Designing a minibinder for Ribonuclease HII

The target is Ribonuclease HII from Halobacterium salinarum.

Target sequence: MARFGVDEAGKGPVLGSMFAAAVAGDPAAVPDGVADSKRLSADRRAELDDRVRASMRVGVAEVPVDRIDDPETDMNTLTVAAQADALGRVVADGMAGYVDAGDVNEQRFGRRVANRVAADVAVTAEHGADDEYDLVAAASIVAKVARDAHVDALAAAFDADIGSGYPSDSTTREFLAAYVREHGELPECARASWQTSRDALGAAEQSALDEF

Starting binder sequence: PPDLTYEDLEDPEKFYRAFAFLMFANGENIDIFDELLPEEQAVVKAFAEKNDMTYEQLVEKALEVMEDR

Modelled complex:
């Protein structure tokens, strides 16, 4: 019986887009090895992504920085919308499946996702669903591979090592600091609403003042 | 209705996850405490006291939740 799994990647980074992915098909057709997605190398994730796309239906949705920084919305609403958009590309009426809950209240998150999908679907949202359901783990891999490719494209566009794009990554923070020092503004790939971005701007202003 | 309740004191993983979602709802807002509901602020204080943690340590744990998301 065909079912679905949904997840997102890139909610936490200071650089670049968030991606949601949906995978639909027979759970028995999910490639072996998806369950360990958090510990996979980038090369292994890419291999599993290829296999998932070869055997299953896949939908992907991107949420760019300018939407993430829009004060009229929030990350929880954007996550709902992205998951629903990805899911809507692959489902039909009567399908049921699991989504990784992207908000505190699982049941509310699941209802919000289902309400945004045109097809009549049964959505069960759970925290950590990618650890429990192979279809959600597969969706996690697809979303992460989409994000990995996005980060690679950003690094190429800036001709720089930008790290992972996460606030905890010192390479990412060093990239931000250097870019702001050189240009006087954040790179377009930075989420201006993130504290890490605000800190980079503040640090550059203080350093300029200290030199004079 | 509050997103942090006293039930969260019984499950640290649930607390850190809820706190992380609140911090990241409107960007990476590590100074979220003053924006929480009074009952949520009480839960945060009770959790910190129960686990002998500072607010900064709570934020660090919540940030770790988001490192792979």
């Amino acid at each position: 019986m065909a079912r679905f799994g949904v997840d997102e990647a890139g909610k936490g980074p200071v650089l670049g887009s968030m991606f949601a992915a949906a995978v639909a098909g027979d759970p028995a057709a999910v490639p072996d090895g998806v369950a360990d997605s958090k510990r996979l190398s980038a090369d292994r994730r890419a291999e599993l992504d290829d296999r998932v796309r070869a055997s299953m239906r896949v939908g992907v949705a991107e949420v760019p920085v300018d939407r993430i920084d829009d004060p009229e919305t929030d990350m929880n609403t954007l996550t709902v919308a992205a998951q629903a958009d990805a899911l809507g590309r692959v489902v039909a009426d009567g399908m049921a499946g699991y989504v990784d809950a992207g908000d505190v209240n699982e049941q509310r998150f699941g209802r919000r996702v289902a309400n945004r999908v045109a097809a009549d679907v049964a959505v069960t949202a759970e925290h950590g669903a990618d650890d429990e359901y192979d279809l959600v783990a597969a969706a996690s891999i697809v979303a992460k591979v989409a994000r990995d490719a996005h980060v690679d494209a950003l690094a190429a566009a800036f001709d720089a090592d930008i790290g992972s794009g996460y606030p905890s990554d010192s390479t990412t923070r060093e990239f931000l600091a250097a870019y702001v020092r050189e240009h006087g503004e954040l790179p377009e790939c930075a989420r201006a609403s993130w504290q890490t971005s605000r800190d980079a701007l503040g640090a550059a202003e203080q350093s300029a003042l200290d030199e004079f | 209705p509050p997103d942090l309740t006293y039930e969260d004191l019984e499950d640290p993983e649930k607390f850190y996850r809820a706190f992380a979602f609140l911090m990241f709802a409107n960007g990476e807002n590590i100074d979220i405490f003053d924006e929480l509901l009074p009952e949520e602020q009480a839960v945060v204080k009770a959790f910190a006291e129960k686990n002998d943690m500072t607010y900064e340590q709570l934020v660090e744990k919540a940030l770790e939740v988001m490192e792979d998301r």

All structures and binding effects described here are predicted by computation, not measured in a laboratory.

What does the binder swap E67Y do, given that E67, in helix 4, hydrogen-bonds to target S168?

Prediction: Expected affinity is about the same, and the starting design stays. The tyrosine rests against target P167 and S168, so ring packing may offset the lost hydrogen bond.

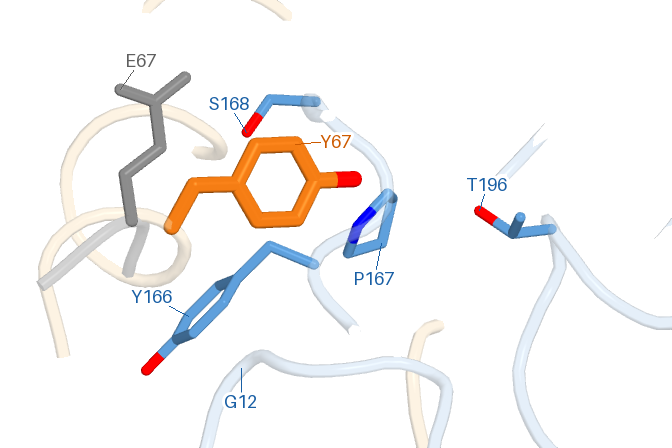
E67Y, with the old side chain in gray, the new one in orange, and target residues including P167 and S168 in blue. Throughout, dashed lines are the polar contacts of just the one model drawn; only those that persist from model to model count as bonds in the text.

Binder F21, in helix 2, lies against target G102, D103 and V104. Binder loop residue E28 touches target P167 and W194 and hydrogen-bonds to Q195 and T196. What follows from F21D with E28Q?

Prediction: The modelled interface deteriorates sharply. No reliable pose emerges, so contacts cannot show which swap is responsible.

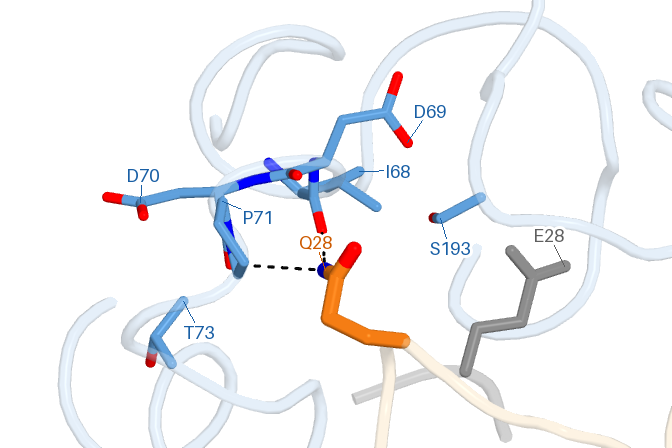
E28Q, with the old binder laid onto the new pose, near target I68, D70, T73 and S193.

How does a design with F21S and D31E fare? It replaces the ring beside target G102 to V104, along with a loop aspartate that only grazes target Q195.

Prediction: Computed affinity is lower. Binder S21 hydrogen-bonds to target D103, while E31 finds no lasting partner. A small polar group probably cannot replace the ring's broad contact, though neither swap is tested alone.

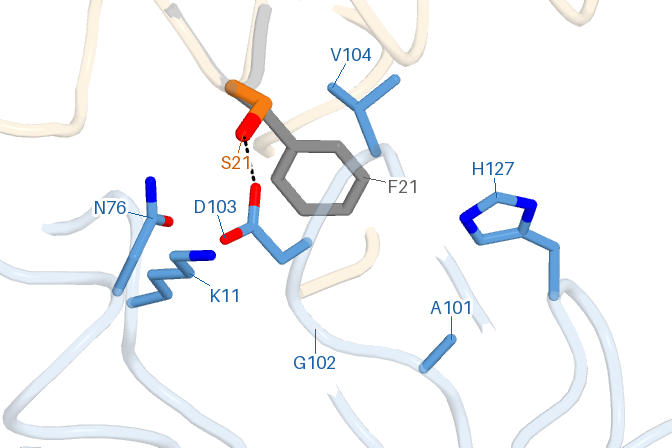
F21S beside target G102, D103 and V104.

What about E28Q alone, which puts an amide where the binder's carboxylate bonds to the backbone of target Q195 and T196?

Prediction: This swap is expected to reduce affinity greatly. The glutamine touches and hydrogen-bonds to target W194, but the bonds to Q195 and T196 vanish. Those residues begin a helix, whose exposed backbone NH groups likely favor a negative charge.

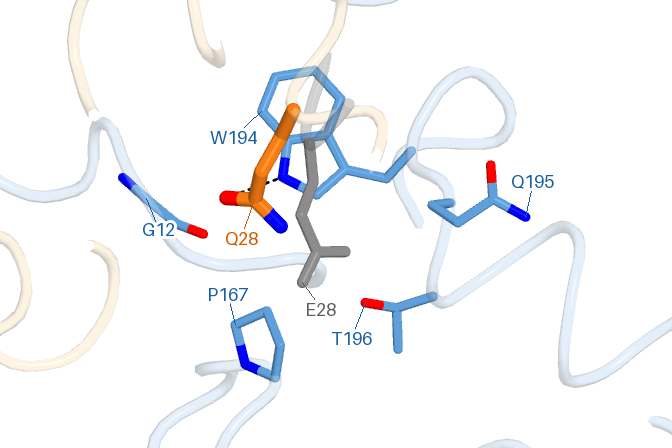
E28Q among target W194, Q195 and T196.

The binder's terminal R69 makes backbone hydrogen bonds with target G10, K11, G12 and Y166, and a salt bridge with D100. What happens when R69D is paired with E28I, at the contact with target Q195 and T196?

Prediction: Modelled affinity is far lower. The pose shifts, with the isoleucine against target M75 and W194 and the aspartate just brushing target K38 and K144. Losing either hydrogen-bond network could contribute.

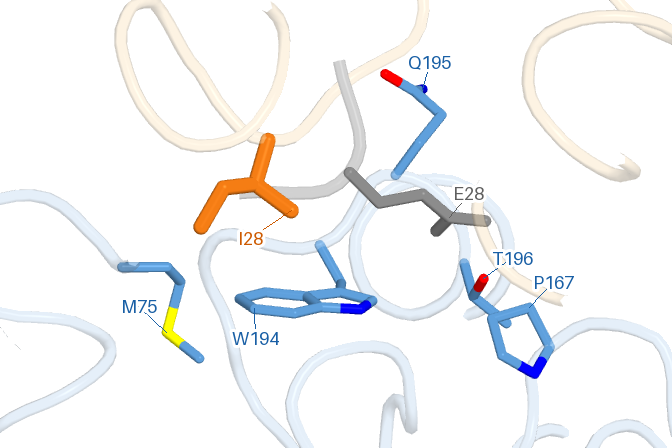
E28I with target M75, W194, Q195 and T196.

Suppose R69D, at the salt bridge to target D100, comes with F24T instead. Binder F24, in helix 2, contacts target G12 and W194. How does the interface respond?

Prediction: The modelled interface deteriorates. The threonine touches target K11 and M75, and the aspartate sits near target E8 and D100. Repulsion between these acids is a plausible cause, but so is the missing ring.

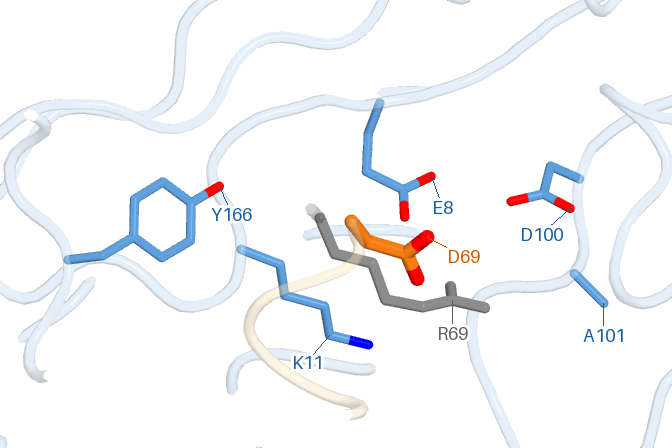
R69D near target E8, K11 and D100.

Binder loop residue A25 shares a backbone hydrogen bond with target M75. What is the effect of A25R?

Prediction: The swap is expected to enhance affinity, and this becomes the best design so far. The arginine keeps the backbone bond, lies along target D74 and forms a salt bridge with D103. A long, positive side chain appears to suit these acidic loops.

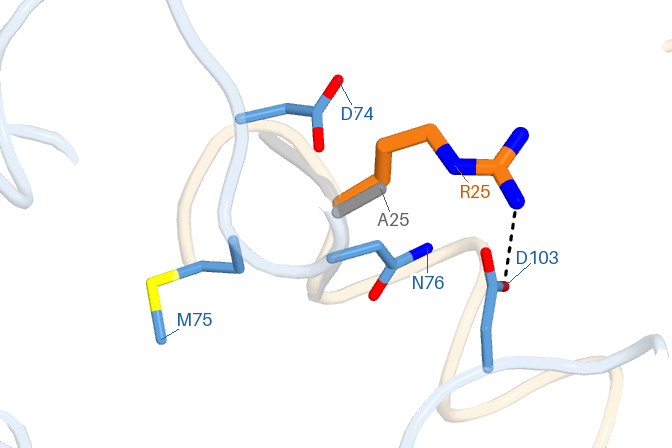
A25R beside target D74, M75 and D103.

In the same binder loop, N26 lightly touches target T73, D74 and S193, and G27 skims target M75, S193 and W194. What do N26R and G27K do together?

Prediction: Expected affinity is lower than for the best design so far. The lysine bonds to the backbone of target I68, D70 and T73, but the new arginine has no stable contact. Binder R25 loses its bond to target M75, and binder F24 and E28 stop packing against target W194. Consecutive positive charges may unsettle the loop.

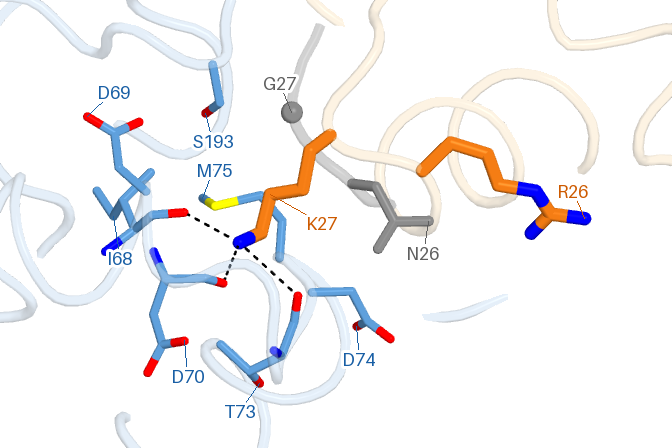
N26R and G27K near target I68, D70, T73 and D74.

In binder helix 4, L63 makes no consistent contact, while E67 hydrogen-bonds to target S168. How does L63Y with E67S compare?

Prediction: The modelled interface improves slightly, and both swaps join A25R in the best design so far. The tyrosine settles against target P167, while the serine only grazes Y166. Aromatic rings often pair well with proline, which may explain the gain, although the swaps are not separated.

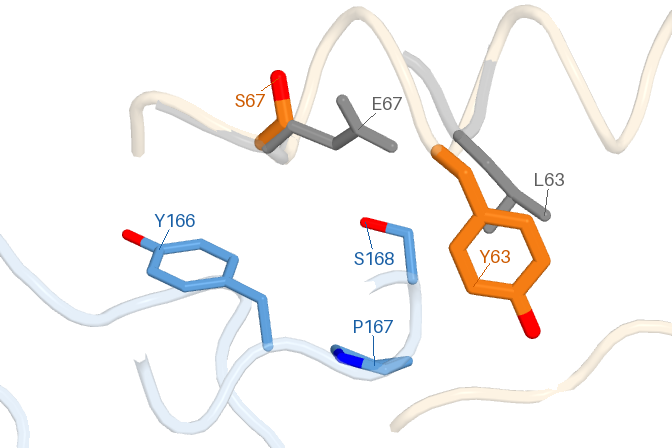
L63Y and E67S beside target Y166, P167 and S168.

What comes of G27K with I30K? In the binder's loop, G27 scarcely reaches target M75 and W194, and I30 leans on target Q195.

Prediction: Computed affinity hardly moves, and neither swap is kept. Binder K27 bonds to the backbone of target I68, D70 and T73, and binder K30 maintains contact with target Q195. Lost packing elsewhere, including binder R25 against target D74, may cancel any benefit.

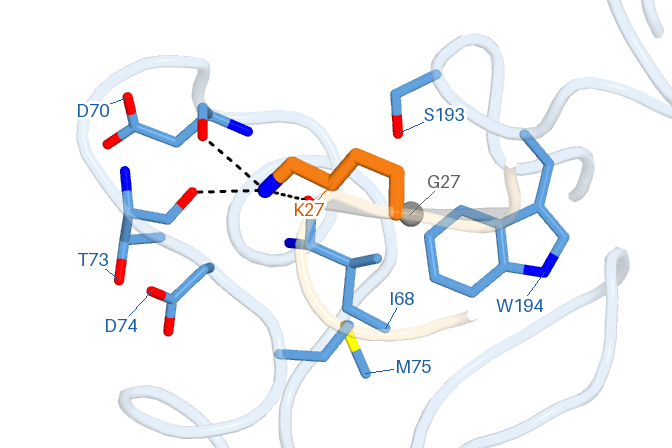
G27K among target I68, D70, T73 and W194.

And if G27K, at that faint contact with target M75 and W194, is combined with R25S? Binder R25 lies along target D74 and shares a backbone bond with M75.

Prediction: Modelled affinity is slightly higher, so both swaps are carried forward. The serine makes backbone bonds with target M75 and N76. The lysine again bonds to the backbone of target I68, D70 and T73, and rests on S193 and W194. Its amine suits backbone carbonyls, and a small, neutral neighbor may help the loop accommodate it.

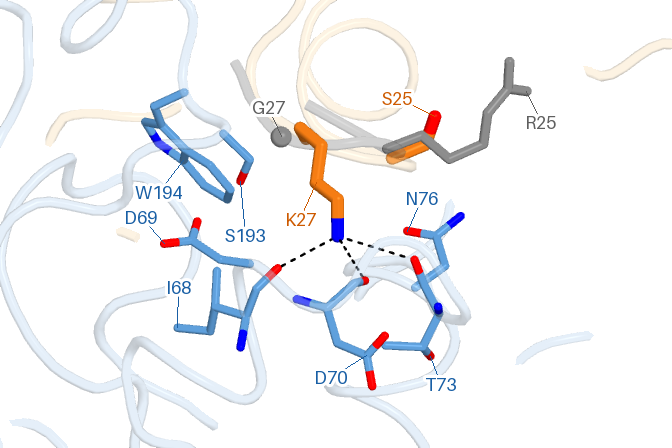
R25S and G27K with target I68, D70, T73, N76 and W194.

Binder E28 still lies against target W194 and hydrogen-bonds to Q195 and T196. What does E28N do to the best design so far?

Prediction: The swap is expected to reduce affinity severely. The pose moves, and the asparagine holds no steady contact. Being shorter and neutral, it probably lacks both the reach and the charge for the target's helix end.

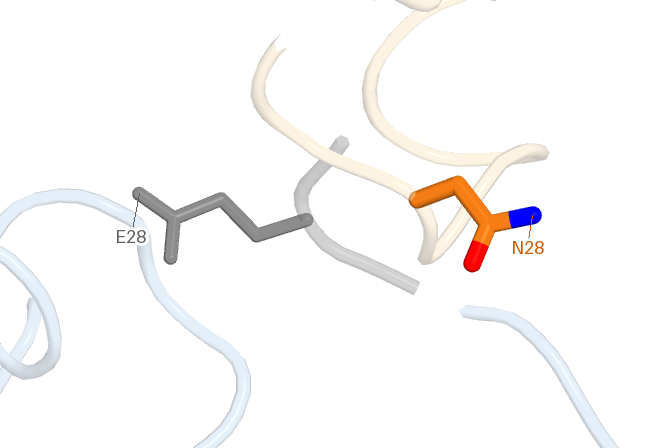
E28N, with the old binder laid onto the new pose.

Binder loop residue D3 touches target V104 and forms a salt bridge with R108, while sitting near the like-charged D103. What results from D3L plus E28M, at the bonds to target Q195 and T196?

Prediction: Expected affinity is much lower. The binder has no dependable placement, so there are no contacts to interpret. The earlier single swaps suggest that losing E28 could be enough.

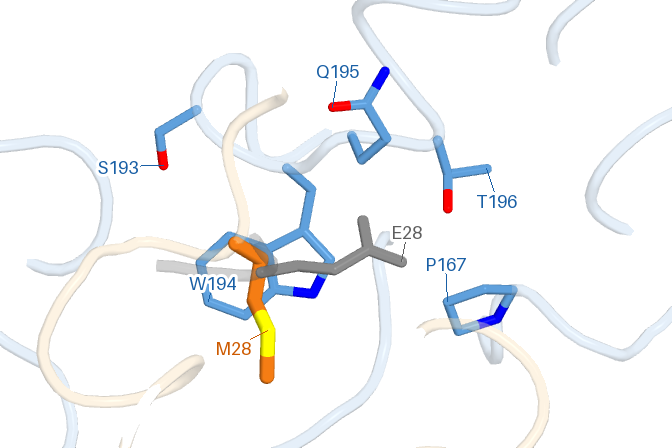
E28M with target W194, Q195 and T196.

Does L22M make a difference, given that L22, in binder helix 2, sits against target V104?

Prediction: The modelled interface is essentially as good as before, and leucine stays. The methionine only brushes V104, suggesting that this contact is peripheral.

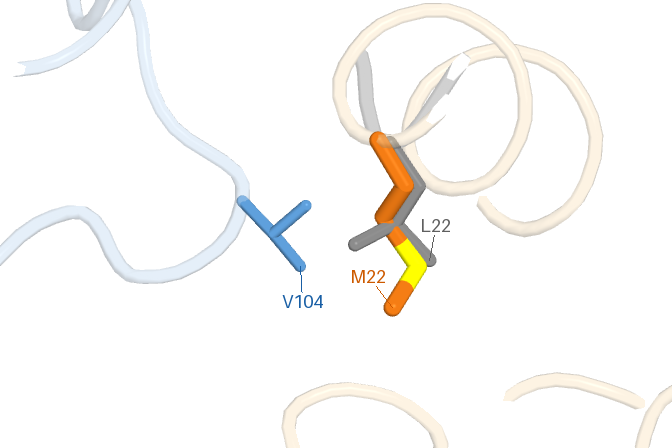
L22M beside target V104.

With S25 and K27 now in the binder's loop, how does E28Q fare at the bonds to target Q195 and T196?

Prediction: Once more, the modelled interface deteriorates greatly. The glutamine hydrogen-bonds to target W194 and T196 but loses the bonds to the backbone of Q195 and T196. Similar length without the charge seems insufficient in either version of the loop.

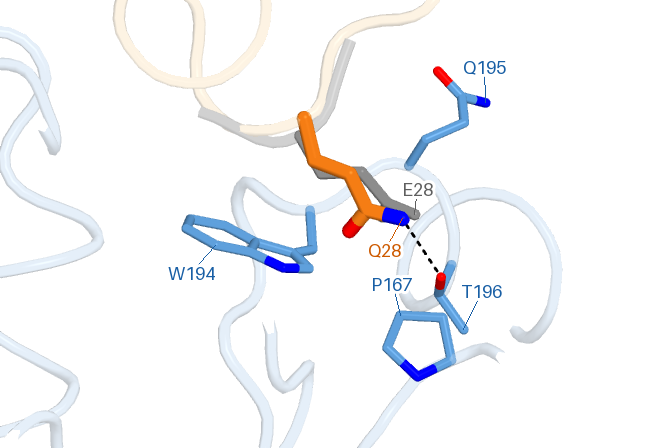
E28Q near target P167, W194, Q195 and T196.

Binder F24 contacts target G12, and binder Y63 covers target P167. What happens with F24Y and Y63E?

Prediction: Computed affinity is far lower. The new tyrosine touches target G12 and W194, while the glutamate has no lasting contact. Uncovering the proline or burying a hydroxyl could be costly, but the contacts do not explain so large a drop.

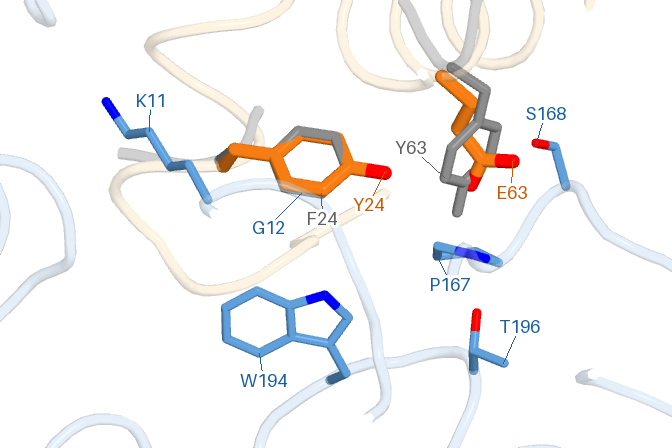
F24Y and Y63E with target G12, P167 and W194.

R17, in binder helix 2, touches and hydrogen-bonds to target H127, while binder S67 skims target Y166 and S168. What is the effect of R17L with S67E?

Prediction: Little change in affinity is expected, and the best design so far stands. The leucine keeps the packing against H127, and the glutamate restores a hydrogen bond to S168. Either both positions are tolerant or the effects cancel.

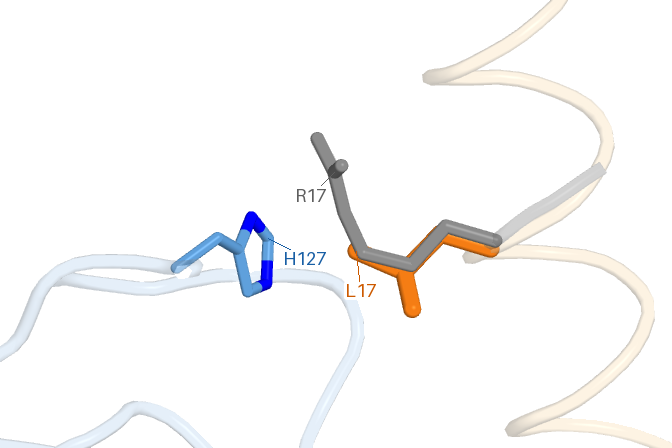
R17L beside target H127.

The best design overall carries A25S, G27K, L63Y and E67S. Its interface is modelled with confidence, and its predicted affinity is far higher than that of the start.

Final binder sequence: PPDLTYEDLEDPEKFYRAFAFLMFSNKENIDIFDELLPEEQAVVKAFAEKNDMTYEQLVEKAYEVMSDR

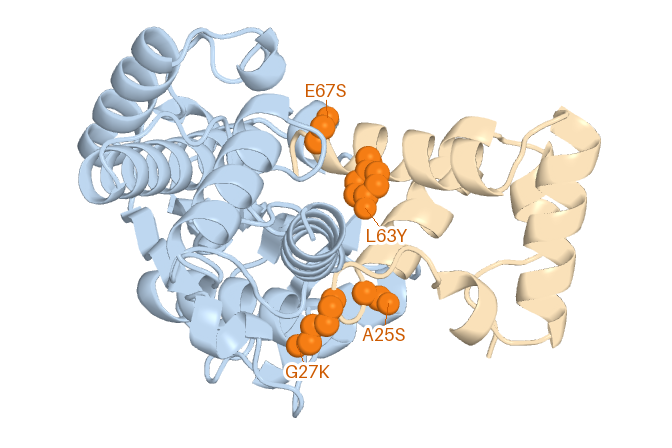
The final complex, with the target in pale blue, the binder in pale orange and side chains that differ from the start as orange spheres.

Above all, the predictions favor glutamate at binder position 28, bonded to the start of the target helix at Q195 and T196. Every design that replaces it fares far worse. On less direct evidence from paired swaps, they favor phenylalanine at binder positions 21 and 24, against target G102 to V104 and G12 respectively, tyrosine at 63 against target P167, and arginine at 69, whose backbone bonds to target G10 to G12.

In the binder's loop, arginine at 25 is predicted to help, and serine there with lysine at 27 does slightly better, both arrangements keeping the backbone bond to target M75. Binder positions 17, 22, 30 and 67 appear more forgiving. The predictions argue against a neutral residue at 28, small polar replacements for the helix 2 rings, a run of positive charges from 25 to 27, and acids at 63 or 69.